Researcher: The target is a fibronectin type III-like domain-containing protein from Streptomycetaceae.

Target sequence: MNGREEYSEGIRVGYRWYDAEDVRPLFPFGHGLSYTTFAYAGLRLRRRGSGLEAVFTVRNTGRRAGAEVAQVYVGPSPELPLDQAERALAGFRRVHLRPGEARQVTVRVAARTLSSWDTERQGWVLGTGRRTVEVGSSSRHPRLRGRIEVRHGA

Starting minibinder: DKEFKKLKDKFLKKFLKLLAKFPKNYPPKVFKALKPEALERFEAFFEQGEEEKHGHGDDDDPLTEEDYEELFKTLANQFISRLKKAKKQ

Here is the predicted structure of the unmutated complex.
């Protein structure tokens, strides 16, 4: 099993992040150190040409002011036979909220971010079709979920 | 902004070191297929951060270096996960 050992050793040596260590990070950044809590609501999705826009609300539900980096992830296109991430990081926005404060957040996702590289064609192919969009504070814990049809723009 | 460009260059160097390791660990065909997409997502990641800093207008709350580091780790882990999935195929 030289390939497995070789892959594991090279991954651990060259990459000191979550998967490169073959285990979860020893100290998760930002997750275990939050001083307040946040709730997400009101996800709306709409097409923007060949891209999309996610609009949602973030509220500080805790008793302390704090910052949250809201993150948008997009699932694979069902119409592409290409390898695709299951939850591709597609956008983000930082908000700083006082206790009880809510803010509407808009995140735009460009068409190129929704595209995959096709090595045989040597070009980008837009991932059309119905795609899942998830919004949350990390890739592991989605707070909101919706679906939107991605199409070639006019 | 000179500080933003320095931050981007720092993470670009880390990402390129990551990419340089993969030919030794994965079939060249798998790496060749994923490298252009990984680089484009890295560029889009920083382009979006730059837009948030300049273009939002009503709430200037830029990402901190710590925020960029956590998001970069997420991006890198997703790339690594795709390589591991492709190796099984």
């Amino acid at each position: 099993m030289n390939g497995r050992e070789e892959y594991s050793e090279g991954i651990r040596v060259g990459y000191r992040w979550y998967d490169a260590e073959d285990v979860r990070p020893l100290f998760p950044f930002g997750h275990g150190l939050s001083y307040t809590t946040f709730a997400y609501a009101g996800l709306r999705l709409r097409r923007r040409g060949s891209g999309l826009e996610a609009v949602f609300t973030v509220r500080n539900t805790g008793r302390r002011a704090g910052a949250e980096v809201a993150q948008v992830y997009v699932g694979p296109s069902p119409e592409l036979p290409l390898d695709q991430a299951e939850r591709a990081l597609a956008g983000f926005r930082r908000v700083h909220l006082r206790p009880g404060e809510a803010r509407q957040v808009t995140v735009r996702v460009a068409a190129r971010t929704l595209s995959s590289w096709d090595t045989e064609r040597q070009g980008w192919v837009l991932g059309t079709g119905r795609r899942t969009v998830e919004v949350g504070s990390s890739s592991r814990h989605p707070r909101l979920r919706g679906r939107i049809e991605v199409r070639h723009g006019a | 902004d000179k500080e933003f460009k320095k931050l981007k260059d720092k993470f670009l160097k880390k990402f390129l070191k990551l990419l340089a390791k993969f030919p030794k660990n994965y079939p060249p065909k798998v790496f060749k297929a994923l490298k252009p997409e990984a680089l484009e997502r890295f560029e889009a990641f920083f382009e979006q951060g730059e837009e948030e800093k300049h273009g939002h207008g009503d709430d200037d709350d830029p990402l901190t270096e710590e925020d960029y580091e956590e998001l970069f780790k997420t991006l890198a882990n997703q790339f690594i996960s795709r390589l591991k999935k492709a190796k099984k195929q």

Modeller: All the structures and binding outcomes here are computational predictions, and none has been measured.

Researcher: What does Q48T/E52Q/N77Y do to the starting binder?

Modeller: It ranks about the same, so the starting design remains the baseline. In binder helix 2, T48 touches target F92 but lacks the hydrogen bond Q48 makes to its backbone. Q52 exchanges a salt bridge with target R93 for a hydrogen bond to the backbone of neighbouring R94. Position 77, in helix 3, only grazes the target either way. The gains and losses may cancel.

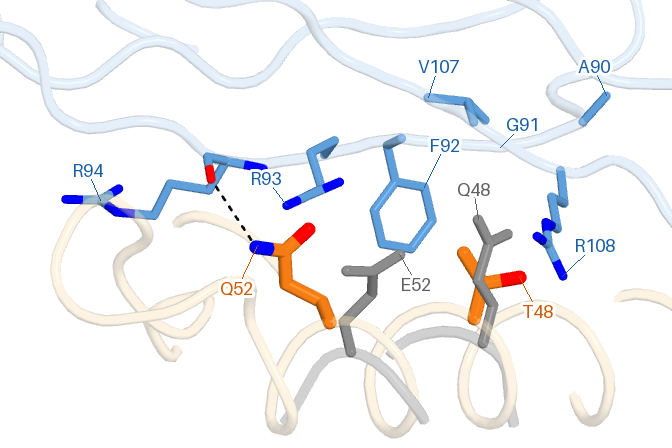
Binder mutations E52Q and Q48T near target F92, R93 and R94, with old side chains gray, new ones orange and target residues blue. The close-ups each come from a single predicted structure, whose polar contacts are dashed; some don't hold up in repeat predictions, and the text doesn't count them.

Researcher: What about reversing a charge in helix 2 with K32E?

Modeller: The ranking is essentially unchanged, and the mutation is left behind. Binder K32 only brushes target T119, and E32 has no lasting contact, so there is probably little at stake.

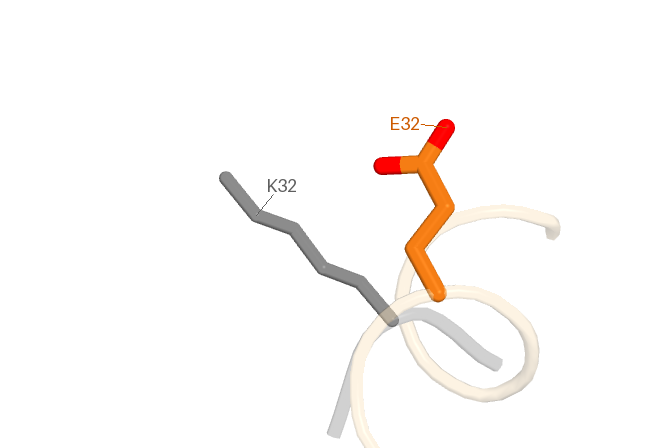
K32E, with the old binder laid onto the new pose and no target residue near enough to draw.

Researcher: And D60G, in the loop between binder helices 2 and 3?

Modeller: It ranks level with the baseline, which stays. In this design D60 has no consistent partner on the target, and glycine merely skims target R93 and R94.

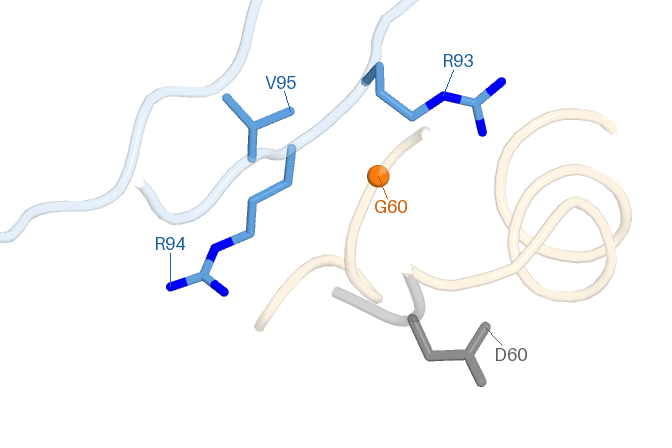
D60G near target R93, R94 and V95, with the old binder laid onto the new pose.

Researcher: How does E40D/G57D fare?

Modeller: This mutant is a comparable predicted binder and is not kept. Although shorter, D40 in helix 2 retains the salt bridge with target R112 and the contact with target W124. In the binder loop, D57 finds no partner, while D60 picks up a salt bridge with target R103 and D61 stops resting against target R94.

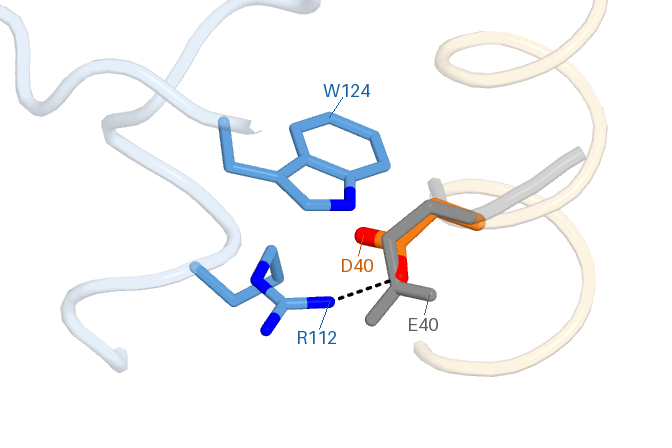
E40D beside target R112 and W124.

Researcher: What happens when F22A removes an aromatic ring from helix 1?

Modeller: The rank holds steady, so the baseline does too. Neither phenylalanine nor alanine engages the target consistently, which suggests the interface does not depend on that ring.

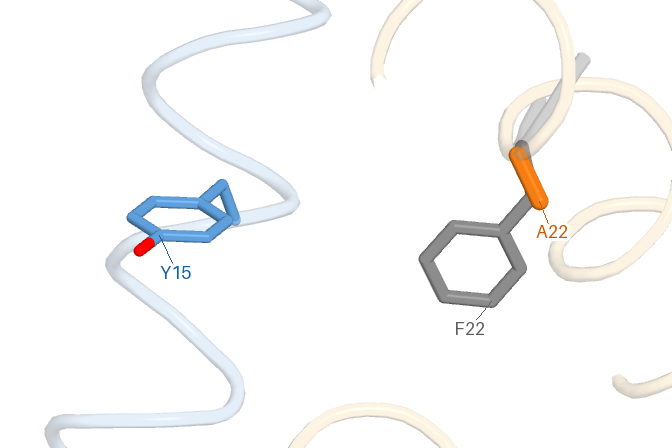
F22A shown with target Y15.

Researcher: What about E37Y/T64E/F72I?

Modeller: It ranks far lower and is discarded. In the baseline, E37 of helix 2 hydrogen-bonds to the backbone of target W117 and lies against target S116 and W124. Binder F72, in helix 3, meets target W17, while loop residue T64 hardly reaches target R94. The mutant cannot be placed reliably, so its contacts are unknown. Losing the glutamate's hydrogen bond or the phenylalanine's aromatic contact could each matter.

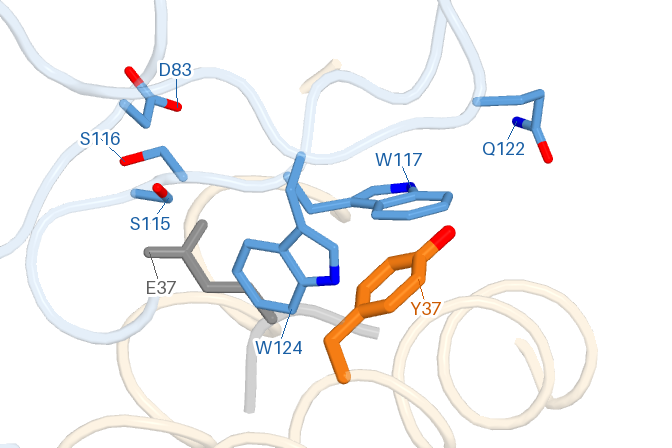
E37Y with target residues including S116, W117 and W124.

Researcher: And E37F/E40R/A44K, all in helix 2?

Modeller: That is a much poorer predicted binder, also dropped, with no dependable bound arrangement. Phenylalanine's side chain cannot reproduce the hydrogen bond of binder E37, and R40 would put a positive charge where an acid pairs with target R112. K44 adds more charge where alanine just brushes target T113. Any of these could contribute.

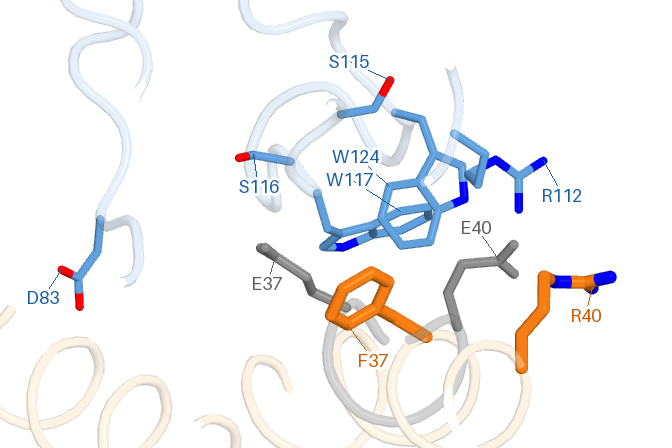
E37F and E40R with target residues including R112, W117 and W124.

Researcher: How does H56K/K87A compare?

Modeller: It ranks about even, and the baseline stands. The binder loop loses the contact between H56 and target R93, and helix 3 loses that between K87 and target Y7. Neither replacement finds a partner. Those contacts appear dispensable, though a new one between binder L75 and target L89 may compensate.

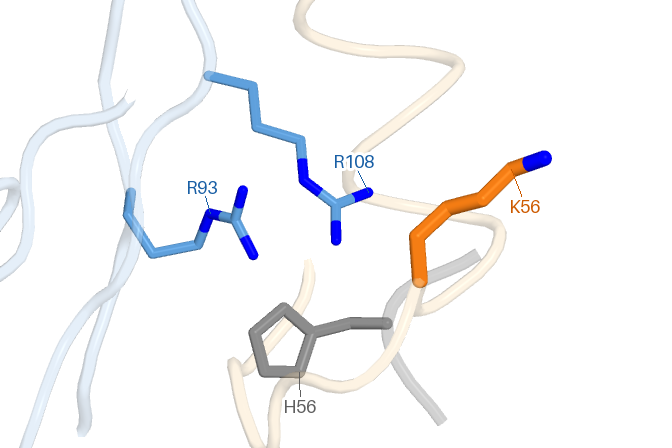
H56K with target R93 and R108.

Researcher: What if position 22 becomes polar, with F22Q?

Modeller: There is no real change in rank, so F22 stays. Glutamine makes no persistent target contact, just like phenylalanine and alanine, which fits a tolerant position outside the working interface.

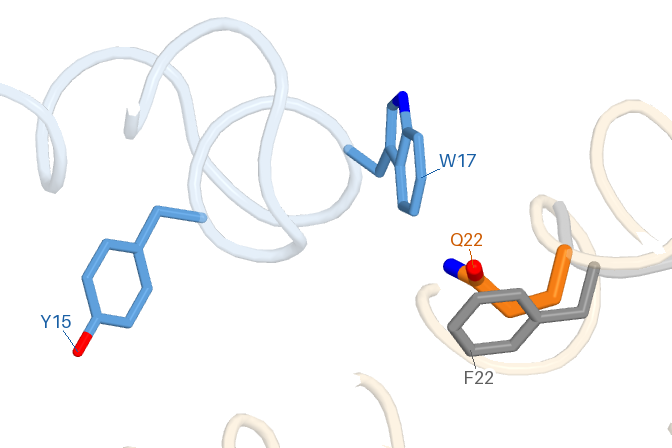
F22Q with target Y15 and W17.

Researcher: What does S81P do in helix 3?

Modeller: It makes a poorer predicted binder and is rejected. Neither residue holds a target contact, but binder Q78 loses its hydrogen bond to the backbone of target R87, and binder E37 loses its bond to target W117. Proline lacks the backbone NH that a helix uses, so it may distort helix 3 and alter how the binder sits.

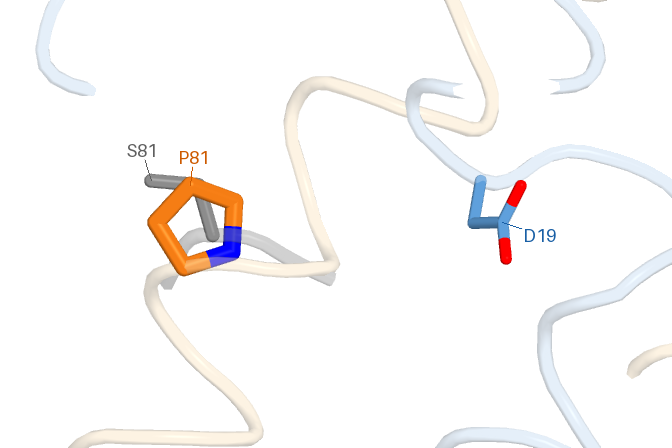
S81P shown with target D19.

Researcher: And L18F/E40R/Q78F?

Modeller: This mutant ranks much lower and is not carried forward. In helix 1, F18 loses the leucine's contact with target W17. Binder R40 still touches target W124, but faces target R112 with a like charge in place of a salt bridge. In helix 3, F78 leans on target A85 and gives up the glutamine's hydrogen bonds to the target backbone at R87 and L89. Repulsion and lost hydrogen bonds are plausible causes, and new salt bridges elsewhere do not rescue the design.

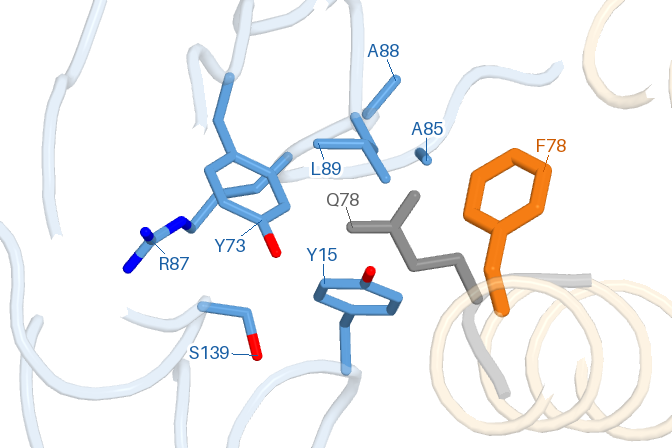
Q78F with target residues including A85, R87, A88 and L89.

Researcher: What comes of E37W/F45L/R82H?

Modeller: A far poorer predicted binder, so the baseline is unchanged. Its placement is too uncertain to read new contacts. Besides replacing binder E37, it shrinks F45, which sits in helix 2 against the target's hydrophobic L89 and F92. It also removes R82 of helix 3, whose salt bridge with target D83 a shorter, mostly neutral histidine is unlikely to keep. The effects cannot be separated.

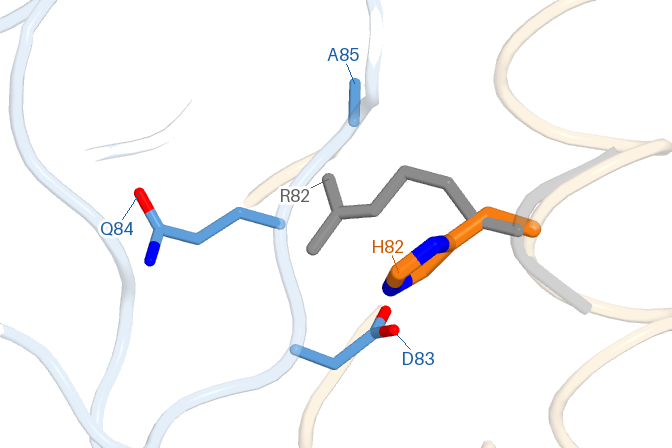
R82H near target D83, Q84 and A85, with the mutant laid onto the earlier design's pose.

Researcher: What about the loop mutations P27V/L63Q?

Modeller: They rank far lower and are set aside, with no trustworthy model of the complex. Binder P27 has no regular target contact, whereas L63 nestles against target V69, F92 and R94. A polar amide probably suits that largely hydrophobic patch poorly, although replacing the proline could also change the binder's shape.

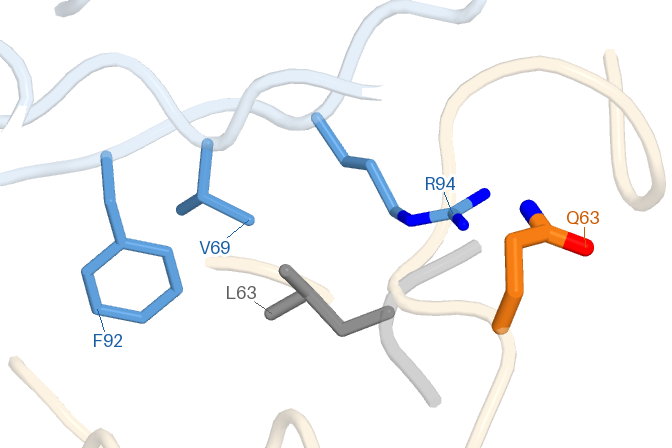
L63Q near target V69, F92 and R94, with the mutant laid onto the earlier design's pose.

Researcher: How does P36I/K53A do in helix 2?

Modeller: It ranks higher and becomes the baseline. Binder P36 touches target W117, while I36 reaches both that ring and target W124. Position 53 has no lasting contact before or after, and binder K29 now meets target T119. Fuller hydrophobic coverage of the tryptophans is a likely explanation, and removing proline may help the helix, but neither mutation is tested alone.

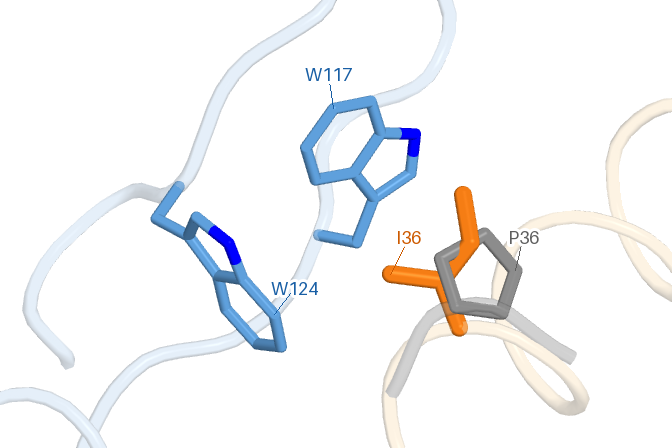
P36I beside target W117 and W124.

Researcher: On that baseline, what does K85N do?

Modeller: It is an equivalent predicted binder, so K85 stays. This helix 3 lysine now only skirts target D83, Q84 and E86, and asparagine has no steady partner. Binder K73, A76 and N77 gain contacts with target F27, without evident benefit.

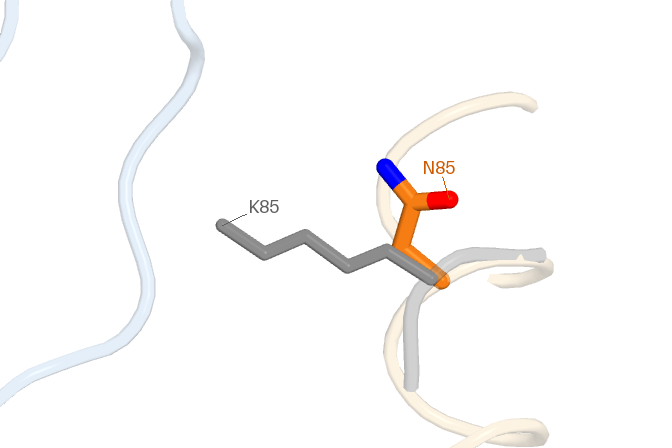
K85N, with the old binder laid onto the new pose and no target residue close enough to show.

Researcher: And K21G/L63F?

Modeller: The pair ranks lower and is not retained. In helix 1, G21 loses the lysine's contact with target W17, and glycine may loosen the helix. Binder F63 keeps the leucine's partners and adds target R93, but the pose shifts: binder E40 loses its salt bridge with target R112, and binder D67 leaves target V69. The larger ring may fit awkwardly, or the glycine may be responsible.

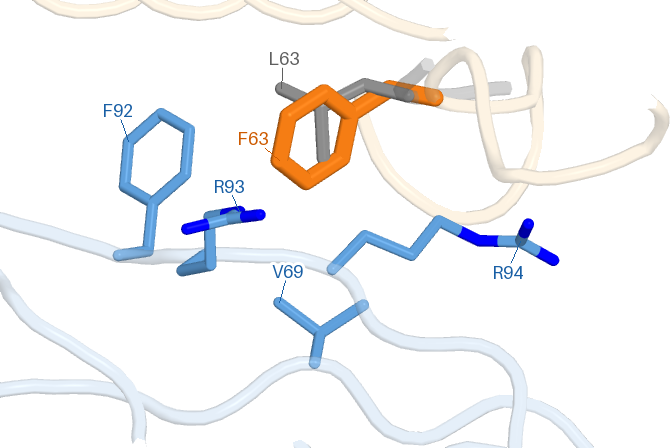
L63F with target V69, F92, R93 and R94.

Researcher: What does D60G do now that P36I/K53A is present?

Modeller: Here it gives a better predicted binder and joins the baseline. Binder D60 forms salt bridges with target R93 and R103 in this background, and glycine surrenders them. However, binder D61 gains a backbone-to-backbone hydrogen bond with target R94, and binder R41 gains bonds to the target backbone at R112 and S115. Glycine's flexibility may let the loop settle against the target strand. Since the same mutation is neutral in the starting design, the benefit seems to depend on the surrounding pose.

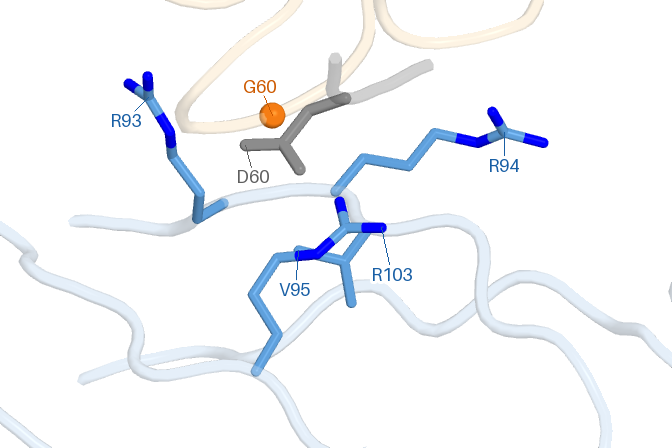
D60G with target R93, R94, V95 and R103.

Researcher: What about P23E/E40D/E52Q?

Modeller: It ranks higher, and all three mutations are kept. In the baseline, binder E40 touches target R112 without a salt bridge, and D40 restores that pairing. Binder E52 has no stable contact there, whereas Q52 lies against target F92 and R93 and hydrogen-bonds to the F92 backbone, plausibly because an amide can donate a bond that a carboxylate cannot. Position 23, in helix 1, stays unengaged. No single mutation can take the credit, especially as E40D and E52Q each appear in earlier mutants with unchanged rank.

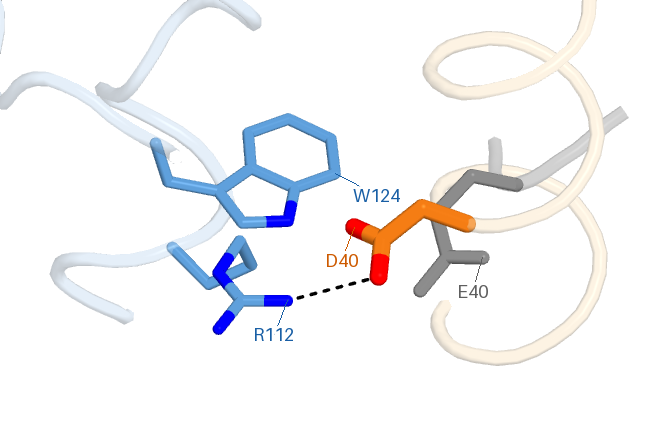
E40D with target R112 and W124.

Researcher: Which design is best overall?

Modeller: The one carrying P23E/P36I/E40D/E52Q/K53A/D60G. It ranks far higher than the start, and its interface is predicted with confidence.

Its sequence is: DKEFKKLKDKFLKKFLKLLAKFEKNYPPKVFKALKIEALDRFEAFFEQGEEQAHGHGDDGDPLTEEDYEELFKTLANQFISRLKKAKKQ

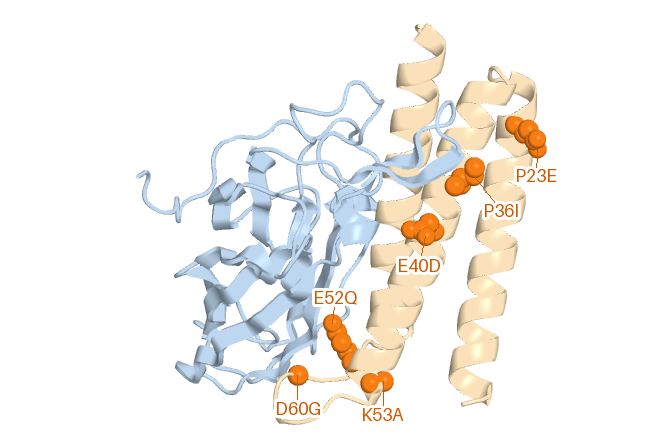
The whole final complex, with the target pale blue, the binder pale orange and side chains that differ from the start as orange spheres.

Researcher: So what does this target want from a binder?

Modeller: The predictions favor hydrophobic contacts combined with hydrogen bonds to the target's backbone. On binder helix 2, that means a hydrophobic residue such as isoleucine at 36 against target W117 and W124, glutamate at 37 bonding to the W117 backbone, and an acid at 40 facing target R112. Binder F45 covers target F92, while glutamines at 48 and 52 bond to its backbone.

In the binder loop, they favor leucine at 63 and, in the later pose, glycine at 60, with binder D61 and nearby D67 pairing with target R94. On helix 3, L71 and L75 cover target F92 and L89, binder Q78 bonds to the target backbone at R87 and L89, and binder R82 pairs with target D83.

They disfavor proline at binder position 81. Aromatics at 37 or 78, arginine at 40, and glutamine or phenylalanine at 63 also look best avoided, though that evidence comes only from combined mutations. Binder positions 22, 32 and 85 tolerate the replacements tried.